Mutating a minibinder against a DUF302 protein

The target was a DUF302 domain-containing protein from Magnetococcales.

Target sequence: MIKQVSGDFSSTVEAAKKALADNGFGVLTEIDVSATLKKKLDVEYPKTLILGACNPKLAHQALQFDADIATLMPCNVVVRENAEGQVEVAAINPEIGKTLTSDATMLEVLEQGTQKLRSALNALS

Starting minibinder: GPNPGQEIIIEVIVLDEDAPENDRPIEIIVDLIDKGEQVGDFKLRMPLGVLDERMMELIQDLGQALLDADLAEALRYRSEIFVHVMTN

In silico complex, binder last:
């Protein structure tokens, strides 16, 4: 899921955190990837920040179902500049997790997470 | 430990001193230094009560993975940090 926004990079980061919080996601981690890639590759790289977002109730339910689902957590929400200097917010489609289970309770947890994450991205301008 | 010339600098900031000690929200700011230059950083948020010896090891492992530019390994340690927060 990709949302192109009209704000600058830092205002978009703050807006994304607010939209996630409004939908029950806390931002637990922030990793600045562009600085690391610039150093390793010796080239200028577009601004890229990975946010780790978690809805605690849904996360607890998922972990109780299958402890190995932790390898897919927390949710990645990426704020980046594209090659044209436009700011984008990208998140993995959580429906990928629905291919890993047929359990009705876990499918409902994944559906709630998907709807909340999509609502957060749709709230961005 | 980090390779020669590398440093992982960890700062802990208390976000609400009035909360009960083990539930007190903290922010951890980590700066990654290689040969005197900052080459990366990350931030974590957690209750103070989960900041134990294992959490410190995970934070250092995350920092080292980023110093090595191994993003896949860094995200794996991030997942382990997440599990530690949620299970403690």
């Amino acid at each position: 899921m990709i949302k192109q926004v009209s704000g600058d990079f830092s205002s978009t980061v703050e807006a994304a955190k607010k939209a996630l919080a409004d939908n029950g996601f806390g931002v637990l981690t922030e990793i600045d990837v562009s600085a690391t890639l610039k150093k390793k590759l010796d080239v200028e790289y577009p601004k890229t920040l990975i946010l780790g977002a978690c809805n605690p109730k849904l996360a607890h339910q998922a972990l109780q179902f299958d402890a190995d689902i932790a390898t897919l957590m927390p949710c990645n929400v990426v704020v980046r500049e594209n090659a044209e200097g436009q700011v984008e917010v990208a998140a993995i489609n959580p429906e990928i997790g629905k291919t890993l289970t047929s359990d009705a309770t876990m499918l409902e947890v994944l559906e709630q997470g998907t709807q909340k994450l999509r609502s957060a991205l749709n709230a961005l301008s | 430990g980090p390779n020669p010339g590398q440093e992982i600098i960890i700062e802990v900031i208390v976000l609400d001193e009035d909360a009960p000690e083990n539930d007190r929200p903290i922010e951890i700011i980590v700066d990654l230094i290689d040969k005197g230059e900052q080459v990366g950083d990350f931030k974590l948020r957690m209750p103070l009560g989960v900041l134990d010896e294992r959490m410190m090891e995970l934070i250092q492992d995350l920092g080292q993975a980023l110093l090595d530019a191994d993003l896949a390994e860094a995200l794996r340690y991030r997942s382990e940090i997440f599990v530690h927060v949620m299970t403690n």

All structures and binding effects described here were predicted, and none were measured.

The first variant combined p.Asp41Leu and p.Phe82His, and its predicted effect was positive. On the binder's third strand, Leu41 kept a backbone hydrogen bond to target Asp32 while removing a negative charge beside it. In the second helix, His82 still touched target Leu28, Cys54 and Pro74, exchanged Ala59 and Met73 for Gly52 and Thr29, and hydrogen-bonded to that threonine. Either mutation could have contributed, and both entered the baseline.

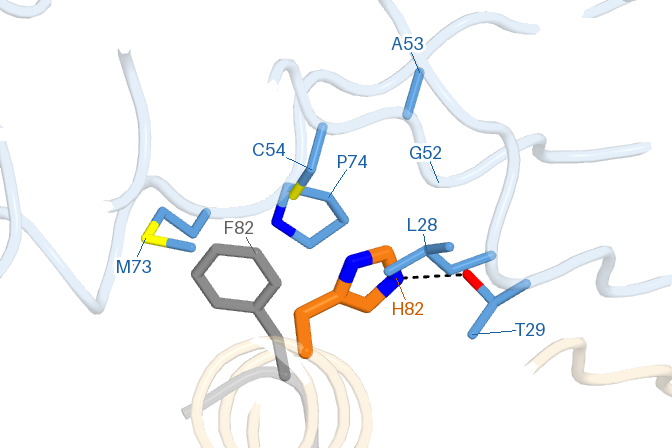
The p.Phe82His site near target Leu28, Thr29, Cys54 and Pro74, with the old side chain in gray, the new one in orange and target residues in blue. Here and below, any dashes link polar atoms that lie close in one sampled model; the text goes by what most predictions agree on, which may be fewer bonds.

Next came p.Lys43Arg, which scored level with the baseline. This strand position held target Glu30 through a backbone hydrogen bond, which either positively charged residue could supply. Lys43 stayed.

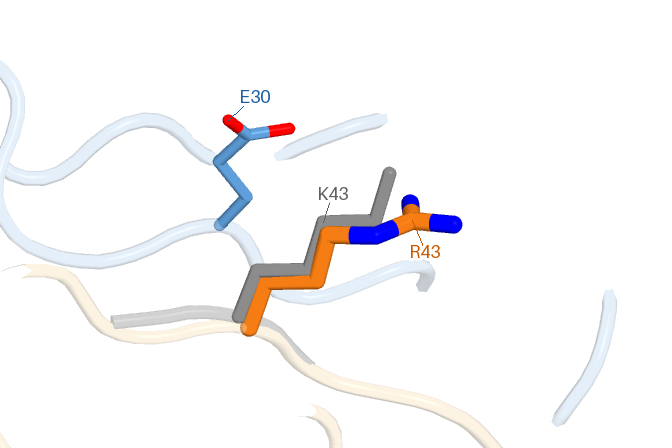
The p.Lys43Arg mutation beside target Glu30.

The mutation p.Ser79Asn, in the second helix, was expected to help. Serine had hydrogen-bonded to the backbone of target Met73, whereas asparagine rested against Pro74. Its longer side chain may have suited this target loop better, though trading a hydrogen bond for a touch did not clearly explain the gain. Asn79 was carried forward.

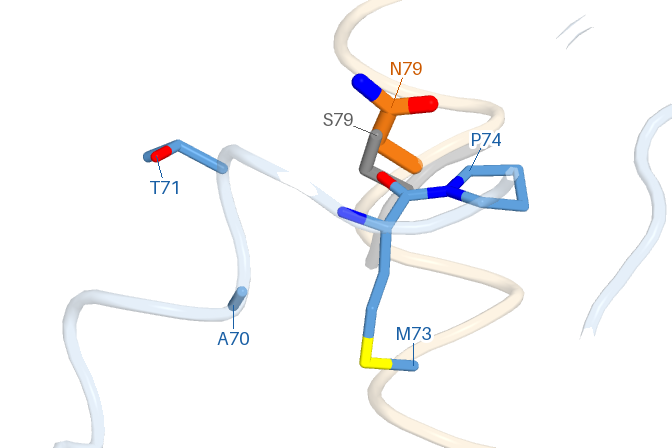
The p.Ser79Asn mutation with target Ala70, Thr71, Met73 and Pro74.

Together, p.Leu44Gln and p.Leu62Phe scored far below the baseline. Leu44, on the third strand, had lain against target Thr29, and Leu62, in the first helix, against Ile31. The variant could not be placed reliably on the target. A polar amide or a bulky ring may have disturbed this greasy patch, but the two effects could not be separated. Both leucines were retained.

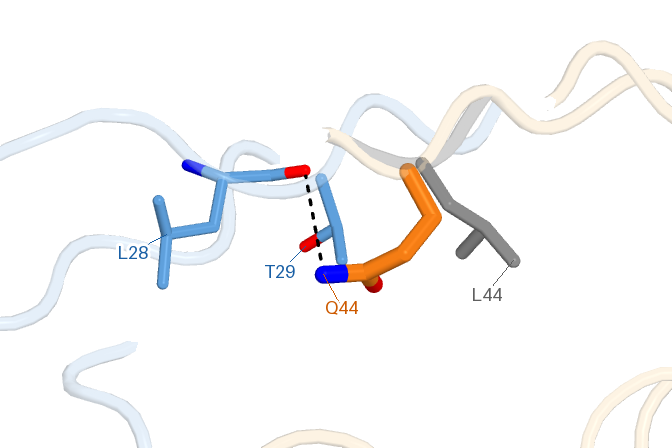
The p.Leu44Gln mutation near target Leu28 and Thr29.

Pairing p.Arg78Lys with p.Met86Val in the second helix had a neutral predicted effect. Like arginine, Lys78 touched target Thr29 and Ile31 and hydrogen-bonded to Asn76, although it lost Pro74. Val86 kept target Ala59 and swapped Cys54 and Pro56 for His60 and Leu63. Similar chemistry at both positions probably allowed the exchange, and neither mutation was kept.

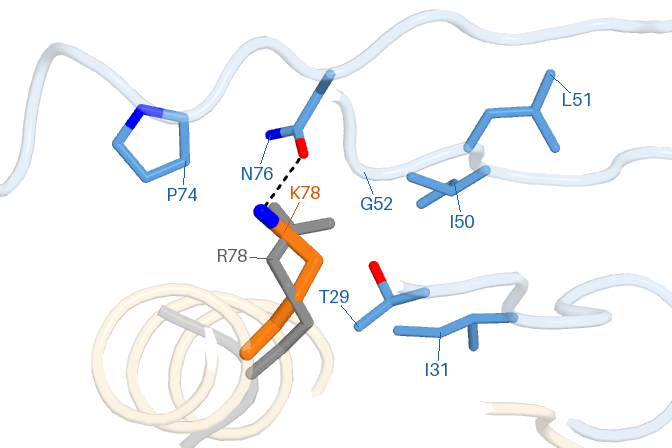
The p.Arg78Lys mutation among target Thr29, Ile31, Pro74 and Asn76.

With p.His82Val, the design scored above the baseline. Valine preserved the contacts with target Leu28 and Pro74 but gave up Gly52 and the hydrogen bond to Thr29, which bonded to binder Arg78 instead. A compact hydrophobic side chain apparently suited the space beside Leu28 and Pro74, and histidine's hydrogen bond was dispensable. Val82 joined the baseline.

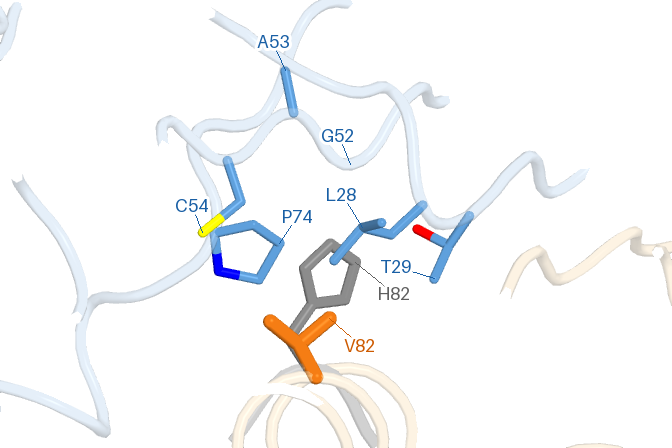
The p.His82Val mutation facing target Leu28, Thr29 and Pro74.

The combination of p.Leu41Tyr and p.Val83Trp was expected neither to help nor to hurt. Tyr41 kept the backbone bond to target Asp32, leaned on Glu30 and Asp32, and added a hydrogen bond to Glu30. In the second helix, Trp83 reached target Leu63 as well as Ala70, which valine had already touched. There seemed to be room for both rings, but the extra contact brought no net benefit and the baseline stood.

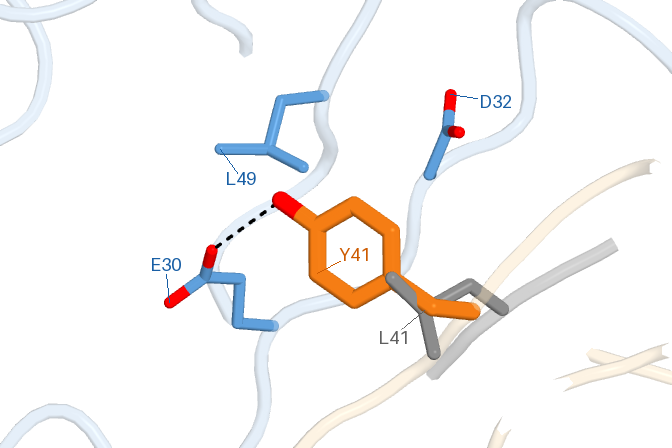
The p.Leu41Tyr mutation alongside target Glu30, Asp32 and Leu49.

A variant carrying p.Arg45Tyr and p.Arg78Glu had a positive predicted effect. Tyr45 maintained the third strand's backbone bond to target Leu28, laid its ring against Leu28 and Glu30, and hydrogen-bonded to Glu30. Glu78 made the same contacts as arginine despite its opposite charge, bonding to target Thr29 and Asn76 and touching Ile31 and Pro74. Next door, binder Asn79 gained a hydrogen bond to the backbone of target Ala70 and a contact with Thr71. The ring's added surface and a better seated helix were both plausible causes, and the two mutations were adopted together.

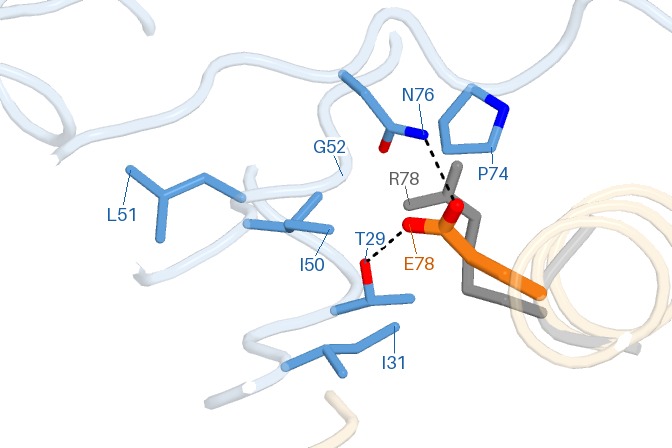
The p.Arg78Glu mutation with target Thr29, Ile31, Pro74 and Asn76.

Two neighboring strand mutations, p.Leu41Phe and p.Phe42Tyr, scored about the same as the baseline. Phe41 added side-chain contact with target Asp32 to the existing backbone bond, and Tyr42 covered Ile31 as phenylalanine had. The new hydroxyl found no hydrogen-bonding partner on the target. Neither change was retained.

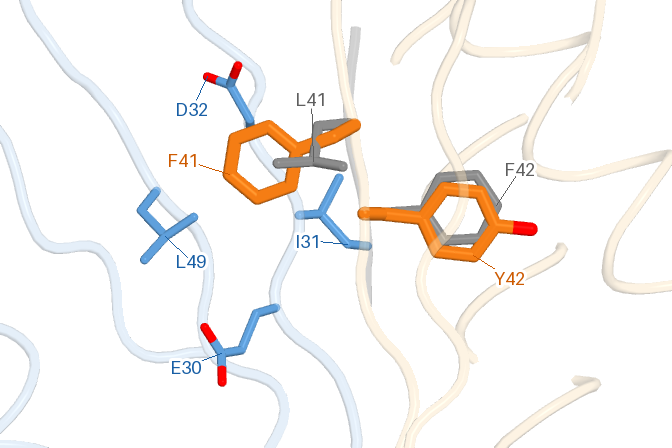
The p.Leu41Phe and p.Phe42Tyr mutations near target Glu30, Ile31 and Asp32.

For p.Asn79Gly, the predicted effect was strongly negative. In the baseline, Asn79 by now hydrogen-bonded to the backbone of target Ala70, Thr71 and Met73, while the glycine variant had no dependable binding position. Removing the side chain probably released the grip on this stretch of the target, and glycine's flexibility may also have weakened the binder's helix. Asn79 remained.

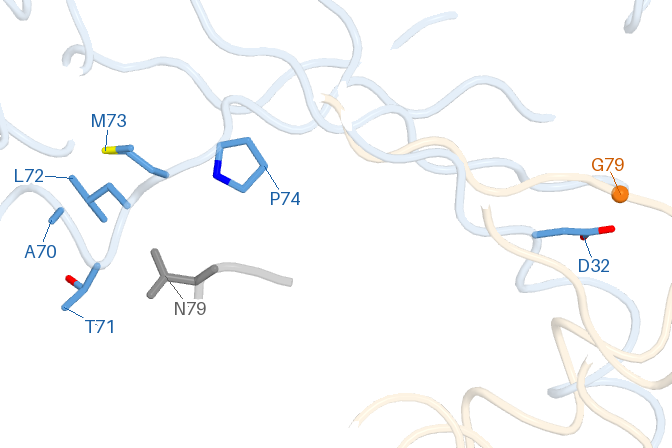
The p.Asn79Gly variant laid onto the earlier design's pose, near target Ala70, Thr71 and Met73.

In the first helix, p.Leu66Met left the predicted binding essentially unchanged. Methionine met target Ile31 just as leucine had, suggesting that either medium-sized hydrophobic side chain could serve. The baseline kept Leu66.

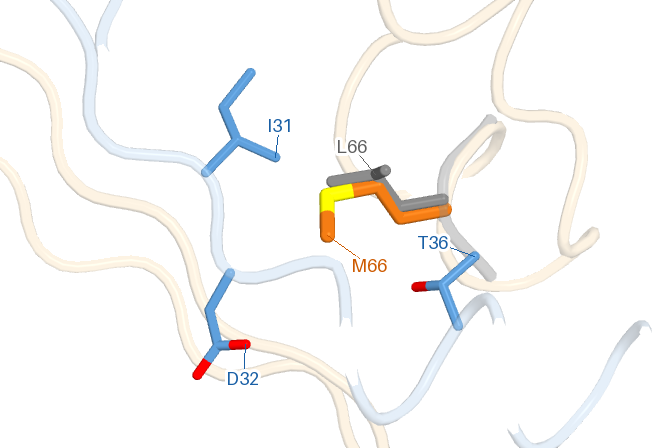
The p.Leu66Met mutation near target Ile31, Asp32 and Thr36.

The variant with p.Tyr45Phe scored on a par with the baseline. Losing the hydroxyl removed the hydrogen bond to target Glu30, but the ring still lay against Leu28 and Glu30, and the backbone bond survived. Whatever Tyr45 contributed therefore seemed to depend little on its hydroxyl. Tyrosine stayed in place.

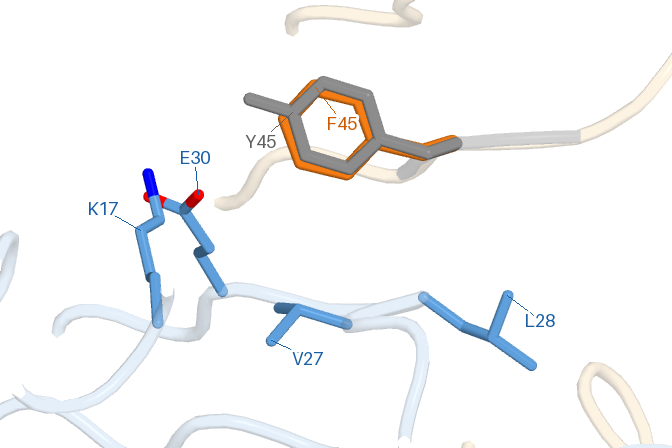
The p.Tyr45Phe mutation beside target Val27, Leu28 and Glu30.

The charge reversal p.Glu78Lys was expected to hurt badly. Lysine still bonded to target Asn76 and touched Thr29 and Ile31, but it lost the hydrogen bond to Thr29 and the contact with Pro74. Binder Asn79 also lost its bonds to the backbone of target Ala70 and Met73. Lysine had been tolerated earlier, but it had then replaced an arginine that had no bond to Thr29. Glutamate, which can accept hydrogen bonds from both Thr29 and Asn76, apparently offered more, perhaps also by positioning Asn79. Glu78 was kept.

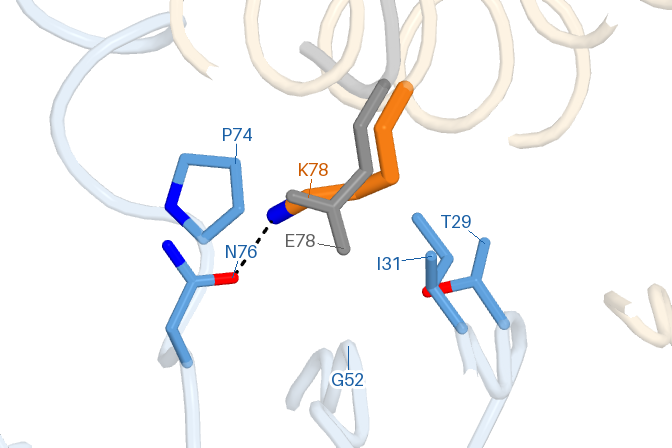
The p.Glu78Lys mutation among target Thr29, Ile31, Pro74 and Asn76.

Combining p.Tyr45Gln with p.Thr87Ile gave a strongly negative predicted effect. Tyr45 had covered target Leu28 and Glu30, and Thr87, at the end of the second helix, had touched Leu63. No trustworthy model of the complex emerged. Losing the ring could have mattered, given that phenylalanine had substituted well, but the larger residue at 87 might equally have been responsible. Both mutations were discarded.

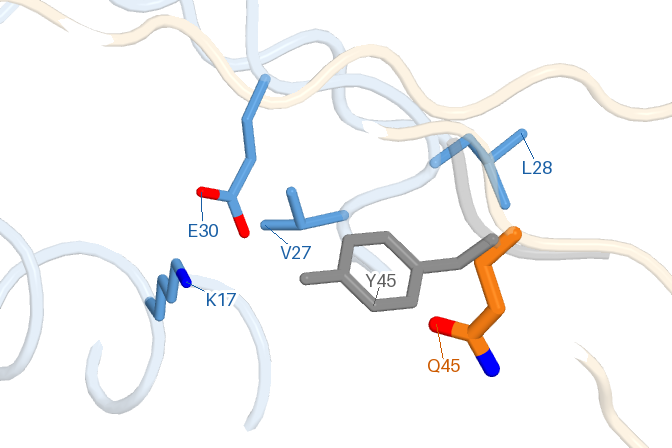
The p.Tyr45Gln variant laid onto the earlier design's pose, near target Leu28 and Glu30.

On the third strand, p.Glu37Gln made no appreciable difference to predicted binding. Glutamate had formed a salt bridge with target Lys39, while the uncharged glutamine made no lasting contact. The bridge apparently added little, as is common for charge pairs exposed to water. The baseline was unchanged.

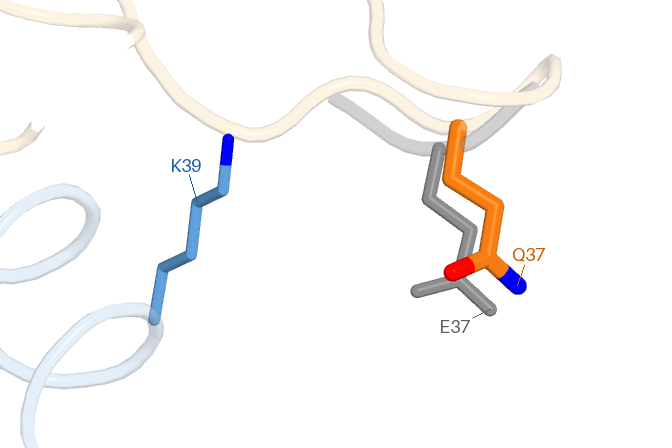
The p.Glu37Gln mutation near target Lys39.

With p.Leu41Val and p.Glu78Leu, the design scored well below the baseline, by a large margin. Val41 preserved the backbone bond to target Asp32. Leu78 still touched target Thr29 and Pro74, but it lost Ile31 and could not hydrogen-bond to Thr29 or Asn76, and binder Asn79 let go of the backbone of target Thr71. Leaving those polar groups without their partner was the likelier cause, although the valine was never tested alone. The pair was dropped.

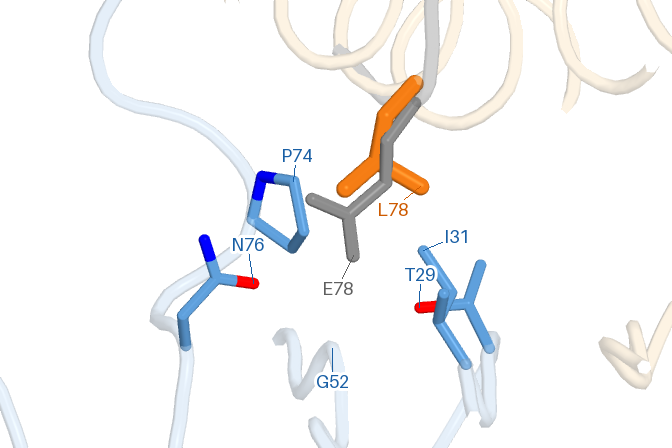
The p.Glu78Leu mutation with target Thr29, Ile31, Pro74 and Asn76.

The predicted effect of p.Glu57Arg, in the first helix, was neutral. Neither side chain made a persistent contact with the target, which probably explained why reversing the charge mattered so little. Glu57 stayed.

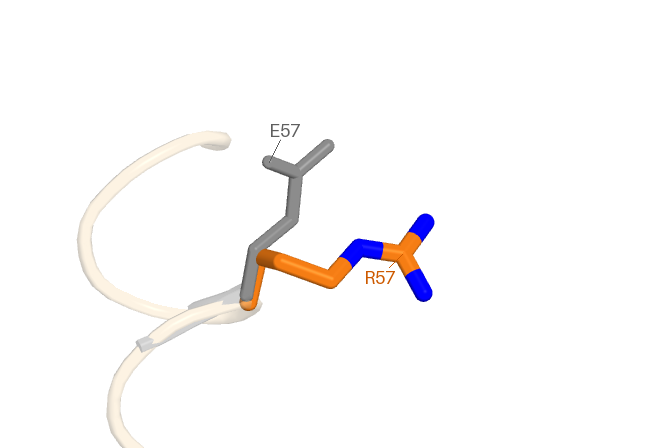
The p.Glu57Arg mutation, with no target residue close enough to be drawn.

The reversion p.Leu41Asp scored about even with the baseline. Aspartate again put a negative charge near target Asp32, yet the backbone hydrogen bond held. This suggested that the repulsion was mild and that the first variant's gain had come mainly from position 82, although the surrounding design had changed since then. Leu41 was retained.

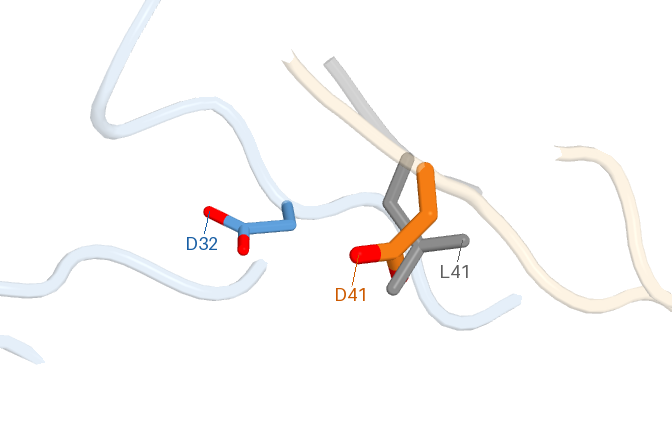
The p.Leu41Asp mutation beside target Asp32.

The best design overall was the baseline established by the eighth variant. It differed from the start by p.Asp41Leu, p.Arg45Tyr, p.Arg78Glu, p.Ser79Asn and p.Phe82Val, scored far above it, and had a confidently predicted interface.

Final minibinder: GPNPGQEIIIEVIVLDEDAPENDRPIEIIVDLIDKGEQVGLFKLYMPLGVLDERMMELIQDLGQALLDADLAEALRYENEIVVHVMTN

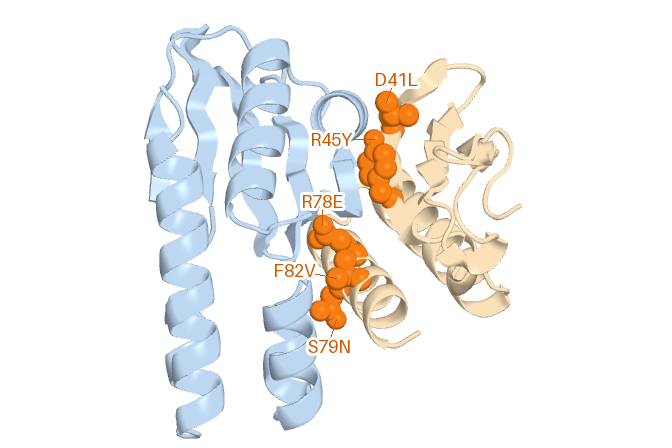
The final complex, with the target in pale blue, the binder in pale orange and the side chains that differ from the start as orange spheres.

The predictions favored a binder that laid a strand along the target's exposed strand, with binder positions 41, 43 and 45 making backbone hydrogen bonds to target Asp32, Glu30 and Leu28. Position 41 accepted varied side chains, and 43 took lysine or arginine. An aromatic ring at 45 featured in the best designs, with or without a hydroxyl. Binder Phe42, Leu44, Leu62 and Leu66 provided hydrophobic cover for target Thr29 and Ile31.

The clearest preferences lay in the binder's second helix. The predictions favored glutamate at 78 to hydrogen-bond with target Thr29 and Asn76, asparagine at 79 to hold the target backbone from Ala70 to Met73, and a small hydrophobic valine at 82 against target Leu28, Met73 and Pro74. Binder Met86 and Thr87 extended the contact to the target helix carrying Ala59, His60 and Leu63.

They argued against replacing Glu78 with lysine or, less certainly, leucine, and against glycine at 79. Gln44 with Phe62, and Gln45 with Ile87, were also best avoided, though each was tested only as a pair. Extra rings at 41 and 83, and charge changes at 37 and 57, offered no predicted advantage.